Scientist: Which surface of the target, a gammaproteobacterial CDI immunity protein, does this nanobody cover?

The target sequence is MMNEYIFNKIDCDNDKYWVIKSFFNSLNLSEKLLDGVSNIINRTGFVINEMYCHFPDLNNYDPEWHFEGIMFGVCEDEIVVPESVGFSYVRLACEKYLQLHPEDSAKVSTLLAQLP

The starting nanobody is QVQLVESGGGVVQPGRSLRLSCAASGSISFIFIMGWYRQAPGKQRELVASIRTSIGKTNYADSVKGRFTISRDNSKNTMYLQMNSLKPEDTAVYYCYAYLRSDPPGTIVPFEDYWGQGTQVTVSS

Co-folded model of the target and the binder:
Amino acid sequence: MMNEYIFNKIDCDNDKYWVIKSFFNSLNLSEKLLDGVSNIINRTGFVINEMYCHFPDLNNYDPEWHFEGIMFGVCEDEIVVPESVGFSYVRLACEKYLQLHPEDSAKVSTLLAQLP
Amino acid sequence: QVQLVESGGGVVQPGRSLRLSCAASGSISFIFIMGWYRQAPGKQRELVASIRTSIGKTNYADSVKGRFTISRDNSKNTMYLQMNSLKPEDTAVYYCYAYLRSDPPGTIVPFEDYWGQGTQVTVSS
Repeated sequence: MMNEYIFNKIDCDNDKYWVIKSFFNSLNLSEKLLDGVSNIINRTGFVINEMYCHFPDLNNYDPEWHFEGIMFGVCEDEIVVPESVGFSYVRLACEKYLQLHPEDSAKVSTLLAQLP
Repeated sequence: QVQLVESGGGVVQPGRSLRLSCAASGSISFIFIMGWYRQAPGKQRELVASIRTSIGKTNYADSVKGRFTISRDNSKNTMYLQMNSLKPEDTAVYYCYAYLRSDPPGTIVPFEDYWGQGTQVTVSS
């Protein structure tokens, strides 16, 4: 299967964290999942198409940056979660990615070792 | 290259209104936030209002709440600041700001800060 999703059967109505799952699915469809994971591990905010991940900046004058945790966005949908929740989804996304791409096991293992 | 161009500044009497515009041009792939900052002589630049472009969330400085309204038109690359009930304390150079990405789609990049040249607003009788 060339294009299976990282997270199947996303329940937008009942899953509190559906935006994060949609974020990783979209990142994988762009063939950038592992690159995105590397940015999140380094706490480097980024964007690709209409998907974004941001970290707080308490020195910014705009209070939009004064959130606590990790911000994930996909188009018009956004969630801010504690770092522990965000990194648990990074780990789960990496593990599901490895199931789909066992040829990348060394790269995935390196990334998983860097998770908090 | 990305450019932000302000317009709509001028001299008005207290209690009057002005509408500022900021047009963003160039190779823009995604805008995260646009905003207005202002700087009066001898003072630090301060946030006046900002808007999250994809979700529409706004923020305002306390000194302008209820009097100023930030908005975007349907074209997505032009932002407005409607300034009602202007006071002498609103006298400043107003700068358009955008936090955006200019690179082509399909790449992971950091966002970049862009600033306009500024437009003078003077409120005096």

Colleague: It covers a strand-rich patch including target Val47, Tyr52 and His54, an acidic stretch around target Asp62 and Glu64, and the edge of a helix. Numbering is sequential along each chain, not an antibody scheme. All structures and binding effects here are computed, not measured. Each variant is compared with the parent sequence, the best design so far.

Scientist: What does the binder substitution R52M do? That CDR2 arginine hydrogen-bonds to target Tyr52 and forms salt bridges with target Glu64 and Glu78.

Colleague: It is predicted to destabilize the complex severely, and no reliable pose emerges. Methionine is long but neutral, so it probably leaves both carboxylates without their partner.

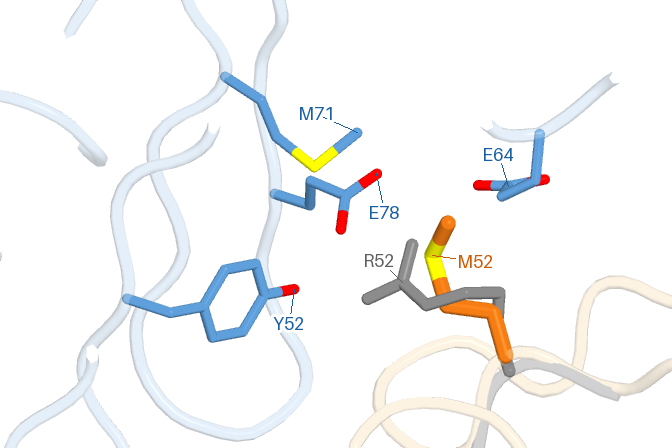
R52M on the parent's pose near target Tyr52, Glu64 and Glu78, with the old side chain gray, the new one orange and target residues blue. Each close-up shows one of several predicted models, with close polar atoms joined by dashes; some don't hold up in repeat predictions, and the text doesn't count them.

Scientist: And T107V in CDR3, where threonine only grazes target Val47 and Ile48?

Colleague: It ranks about level, so the parent stays. Valine grazes the same pair, suggesting the hydroxyl contributes little.

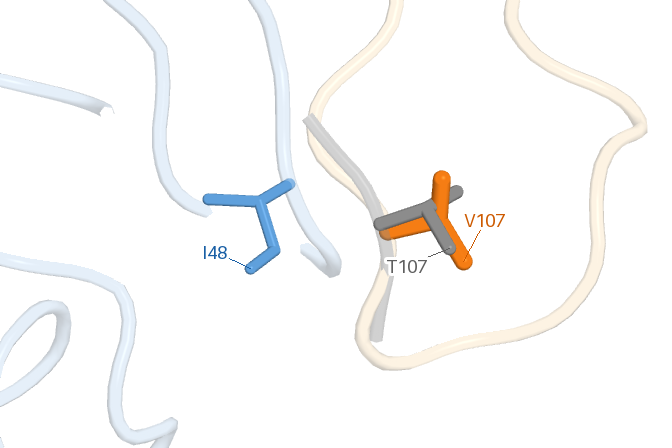
T107V beside target Ile48.

Scientist: Binder Pro110 just brushes target Gly45. What about P110L?

Colleague: That is predicted to impair binding. Leucine makes only glancing contact with target Thr44 and Gly45. The contacts don't explain the drop, though proline may help shape the loop.

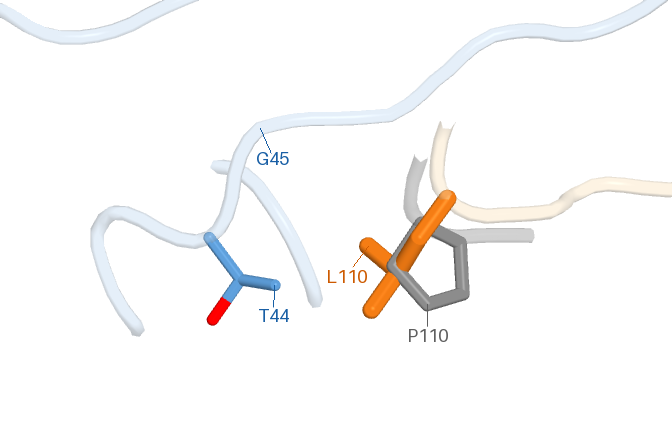
P110L near target Thr44 and Gly45.

Scientist: Take F32L, R52E and F111Q together. Besides the arginine's bonds, these involve Phe32 in CDR1, against target Tyr52, His54, Trp65 and Met71, and Phe111 in CDR3, against target Val47, Tyr52 and His54.

Colleague: The variant ranks far lower, with no dependable pose. Glutamate would face two like charges, and two aromatic rings disappear, but the effects can't be separated.

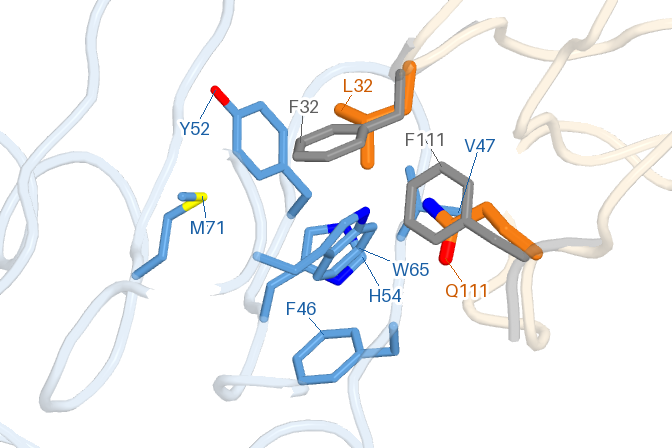
F32L and F111Q on the parent's pose, near target Val47, Tyr52, His54 and Trp65.

Scientist: How does P105I fare? The proline hardly reaches target Asn49.

Colleague: Predicted binding is essentially unchanged, and the parent is kept. Isoleucine is equally peripheral, and a new contact between binder Tyr99 and target His54 brings no evident benefit.

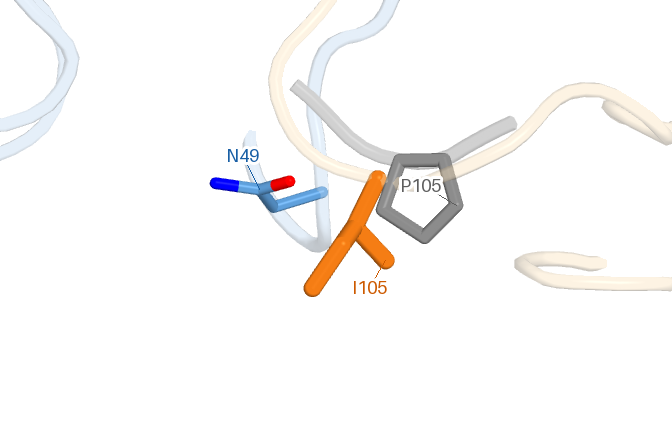
P105I beside target Asn49.

Scientist: What of R52Y, I55M and T107D? Arg52 holds its salt bridges, Ile55 skims target Glu76 and Glu78, and Thr107 skims target Val47 and Ile48.

Colleague: Together they are predicted to diminish binding greatly, and the binder finds no convincing placement. Losing the arginine's charge could suffice, as R52M suggests, though the others may contribute.

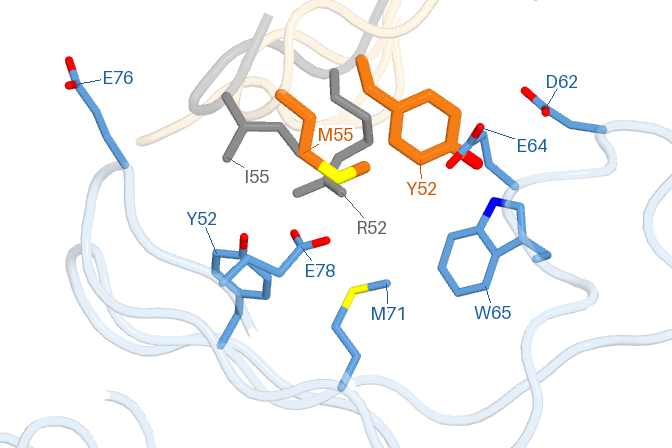
R52Y and I55M near target Tyr52, Glu64, Glu76 and Glu78.

Scientist: Consider F32S, I55H and R101H. Phe32 sits among the target's rings, Ile55 lies at the acidic rim, and Arg101 in CDR3 rests on target Val47.

Colleague: This variant ranks much lower and lacks a trustworthy pose. Serine is probably too small and polar to replace the phenyl ring, but it isn't tested alone.

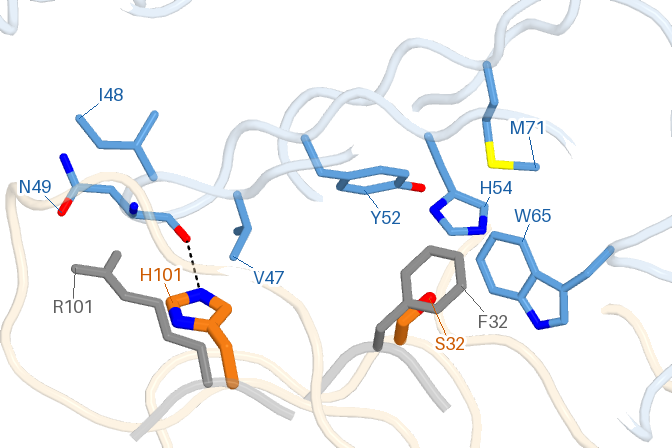
F32S and R101H near target Val47, Tyr52, His54 and Trp65.

Scientist: And S50P with P105Y and T107I? Binder Ser50 hydrogen-bonds to target Asp62, while the other two touch the target only lightly.

Colleague: The combination is predicted to destabilize the complex sharply, leaving the pose uncertain. Proline removes the hydroxyl and could distort the binder's strand. That makes it a plausible, unproven cause, since other substitutions at 105 and 107 are neutral.

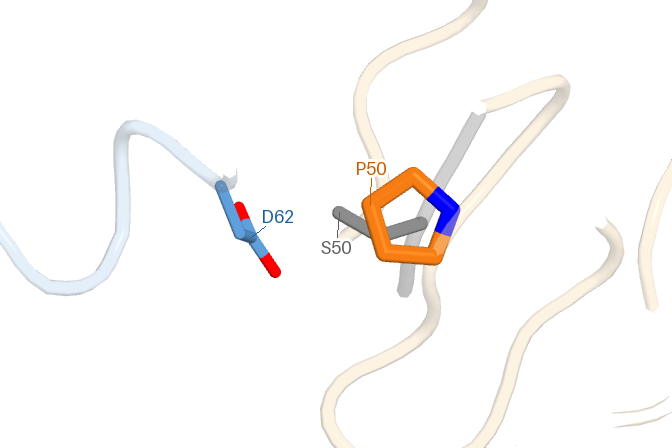
S50P beside target Asp62.

Scientist: How about I33Y, S54G and F111L? Ile33 leans on target Glu64, Ser54 grazes target Cys75 and Glu76, and Phe111 covers target Val47, Tyr52 and His54.

Colleague: They rank lower. The new tyrosine lies against target Trp65 and hydrogen-bonds to target Asp62, while binder Ser50 loses its bond to that aspartate. Glycine grazes only target Glu76, and leucine gives up target Tyr52. The new bond may merely replace an old one, and no single substitution can be blamed.

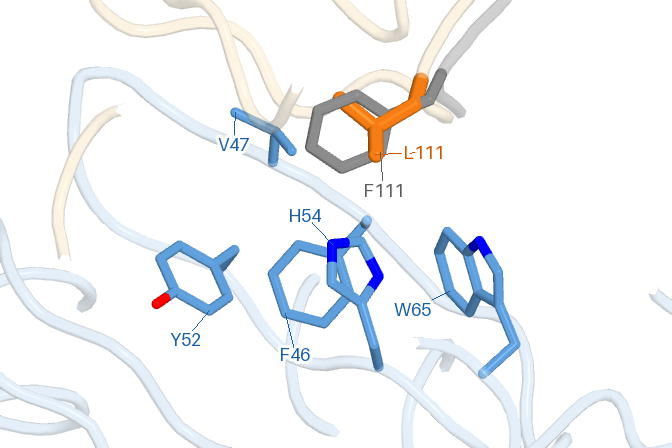
F111L near target Val47, Tyr52 and His54.

Scientist: What happens with Y99K, P110T and F111R? Tyr99 contacts target Trp65, Pro110 brushes target Gly45, and Phe111 lies on the strand patch.

Colleague: They are predicted to impair binding heavily, with no credible pose. Two charges replace aromatic rings at largely nonpolar contacts, which is likely costly, and the proline's loss may add to that.

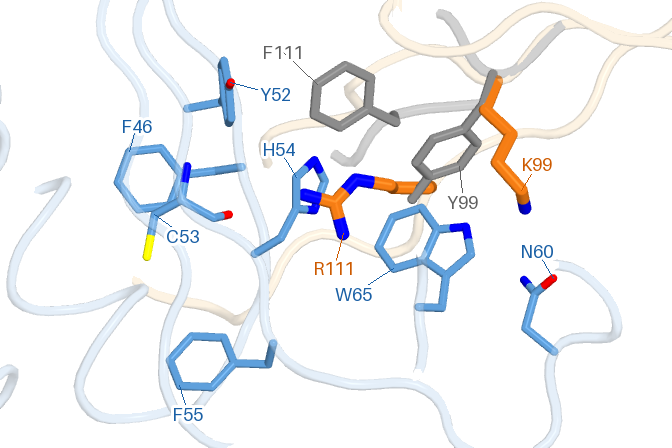
F111R and Y99K on the parent's pose, near target Tyr52, His54 and Trp65.

Scientist: Binder Val109 makes a backbone-to-backbone hydrogen bond with target Val47. What does V109G do?

Colleague: It is predicted to boost binding greatly and becomes the parent sequence. Glycine keeps the same bond, so the contacts don't explain the gain. Perhaps its flexibility lets CDR3 settle against the target strand with less strain.

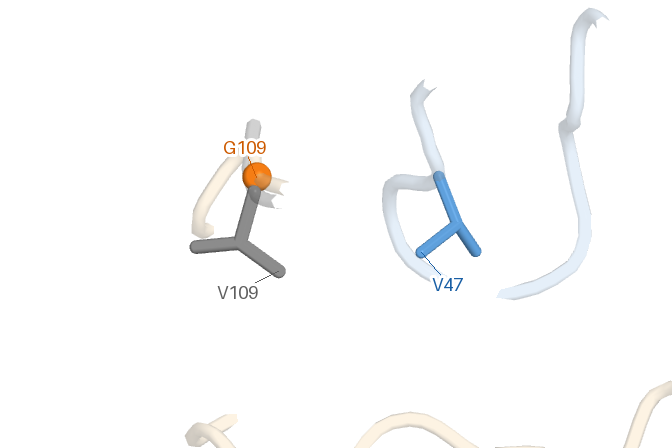
V109G beside target Val47.

Scientist: What about R101K, where the arginine rests on target Val47?

Colleague: It ranks lower than the new parent. Lysine still touches that valine, but may cover it less well than arginine's broad, flat end.

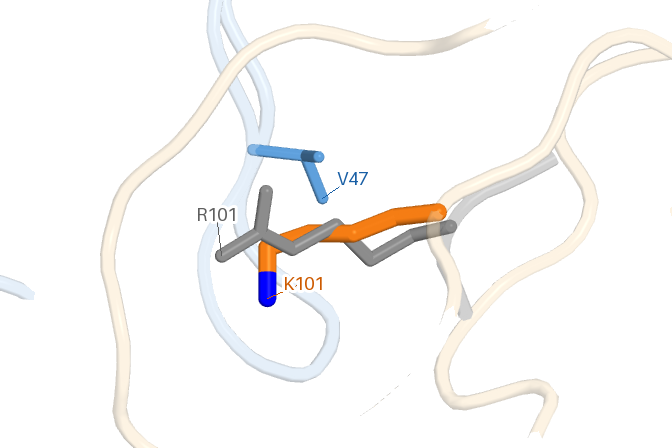
R101K beside target Val47.

Scientist: And R101F, replacing that same arginine?

Colleague: That is predicted to stabilize the complex and is carried forward. Phenylalanine also lies on target Val47. Taken with lysine, this suggests the site prefers a flat, preferably nonpolar surface to a positive charge.

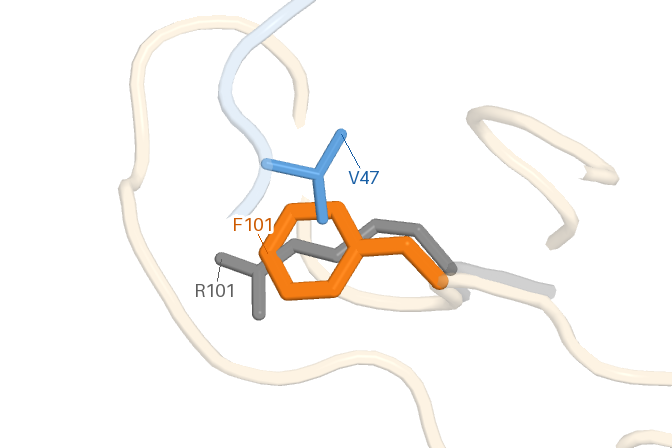
R101F beside target Val47.

Scientist: Take M34V, K57R and F111L. Met34 has no consistent target contact, Lys57 packs and pairs with target Glu64, and Phe111 still covers target Val47, Tyr52 and His54.

Colleague: The trio is predicted to improve binding, and all three enter the parent sequence. Valine stays off the interface, arginine keeps the salt bridge, and leucine retains only target Val47. Binder Ser54 now meets target Tyr52 and binder Ile55 meets target Glu78, while binder Ile33 leaves target Glu64. CDR2 may seat better, but no substitution earns the credit alone, and F111L also appears in a lower-ranking variant.

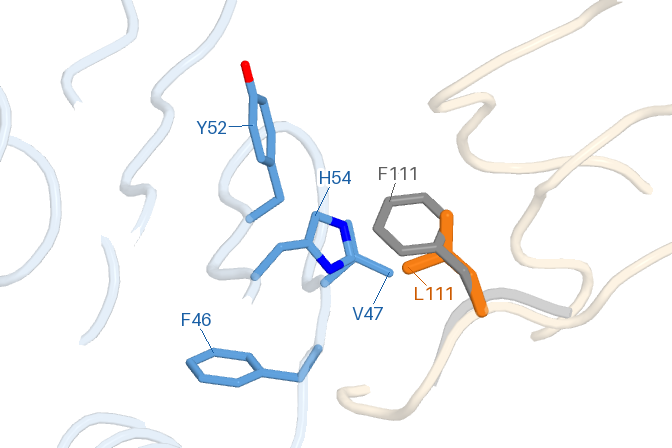
F111L near target Phe46, Val47, Tyr52 and His54.

Scientist: Phe30 in CDR1 lies against target Val47, Glu50 and Tyr52. How does F30M compare?

Colleague: It is predicted to diminish binding. Methionine keeps the valine and tyrosine but misses the glutamate, and binder Ser54 loses target Tyr52. A rigid ring probably fills this spot better than a flexible chain.

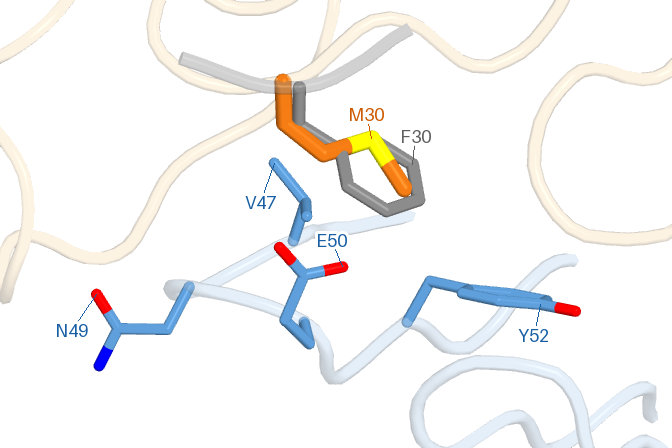
F30M near target Val47, Glu50 and Tyr52.

Scientist: And I108N? That CDR3 isoleucine nestles among target Lys32, Asp35, Phe46 and Ile48.

Colleague: It ranks far lower. Asparagine keeps only target Ile48. Binder Phe30 also loses target Glu50, and binder Arg52 loses its hydrogen bond to target Tyr52. The isoleucine seems to be a hydrophobic anchor between helix and strand that steadies the wider interface.

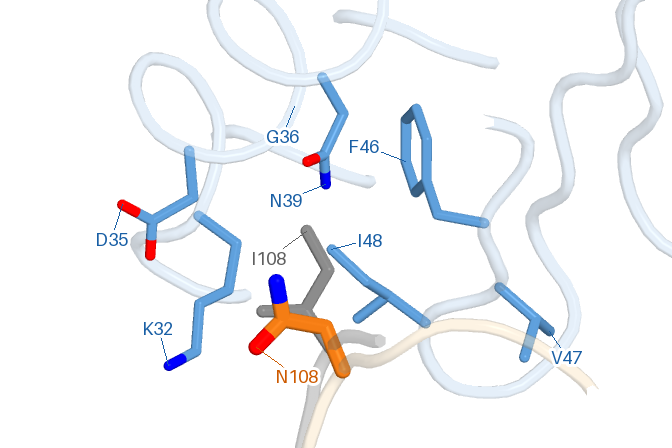
I108N near target Lys32, Asp35, Phe46 and Ile48.

Scientist: Which design comes out best overall?

Colleague: The one carrying M34V, K57R, R101F, V109G and F111L. It ranks far higher than the start, with a confidently modelled interface.

Its sequence is QVQLVESGGGVVQPGRSLRLSCAASGSISFIFIVGWYRQAPGKQRELVASIRTSIGRTNYADSVKGRFTISRDNSKNTMYLQMNSLKPEDTAVYYCYAYLFSDPPGTIGPLEDYWGQGTQVTVSS

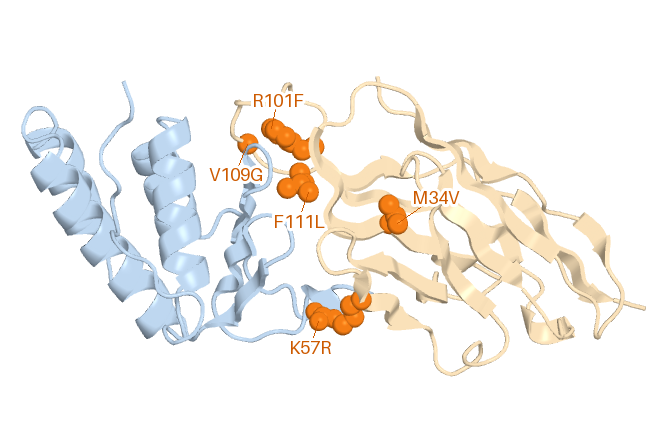
The final complex, with the target pale blue, the binder pale orange and side chains that differ from the start as orange spheres.

Scientist: So what does this target want from a binder?

Colleague: The predictions favor nonpolar cover over its strands and positive charge toward its glutamates. On the binder, that means a hydrophobic anchor at 108, phenylalanine at 30 and 101, and arginine at 52 bridging target Glu64 and Glu78. They also favor glycine at 109, whose backbone pairs with target Val47, and proline over leucine at 110. Binder Phe32, Ser50, Tyr99, a positive residue at 57 and a hydrophobic one at 111 look worth keeping, though they change only in combinations. Positions 105 and 107 tolerate the single substitutions tried. The predictions argue against removing the charge at 52, putting a polar residue at 108 or lysine at 101, and trading the aromatic contacts for small or charged side chains.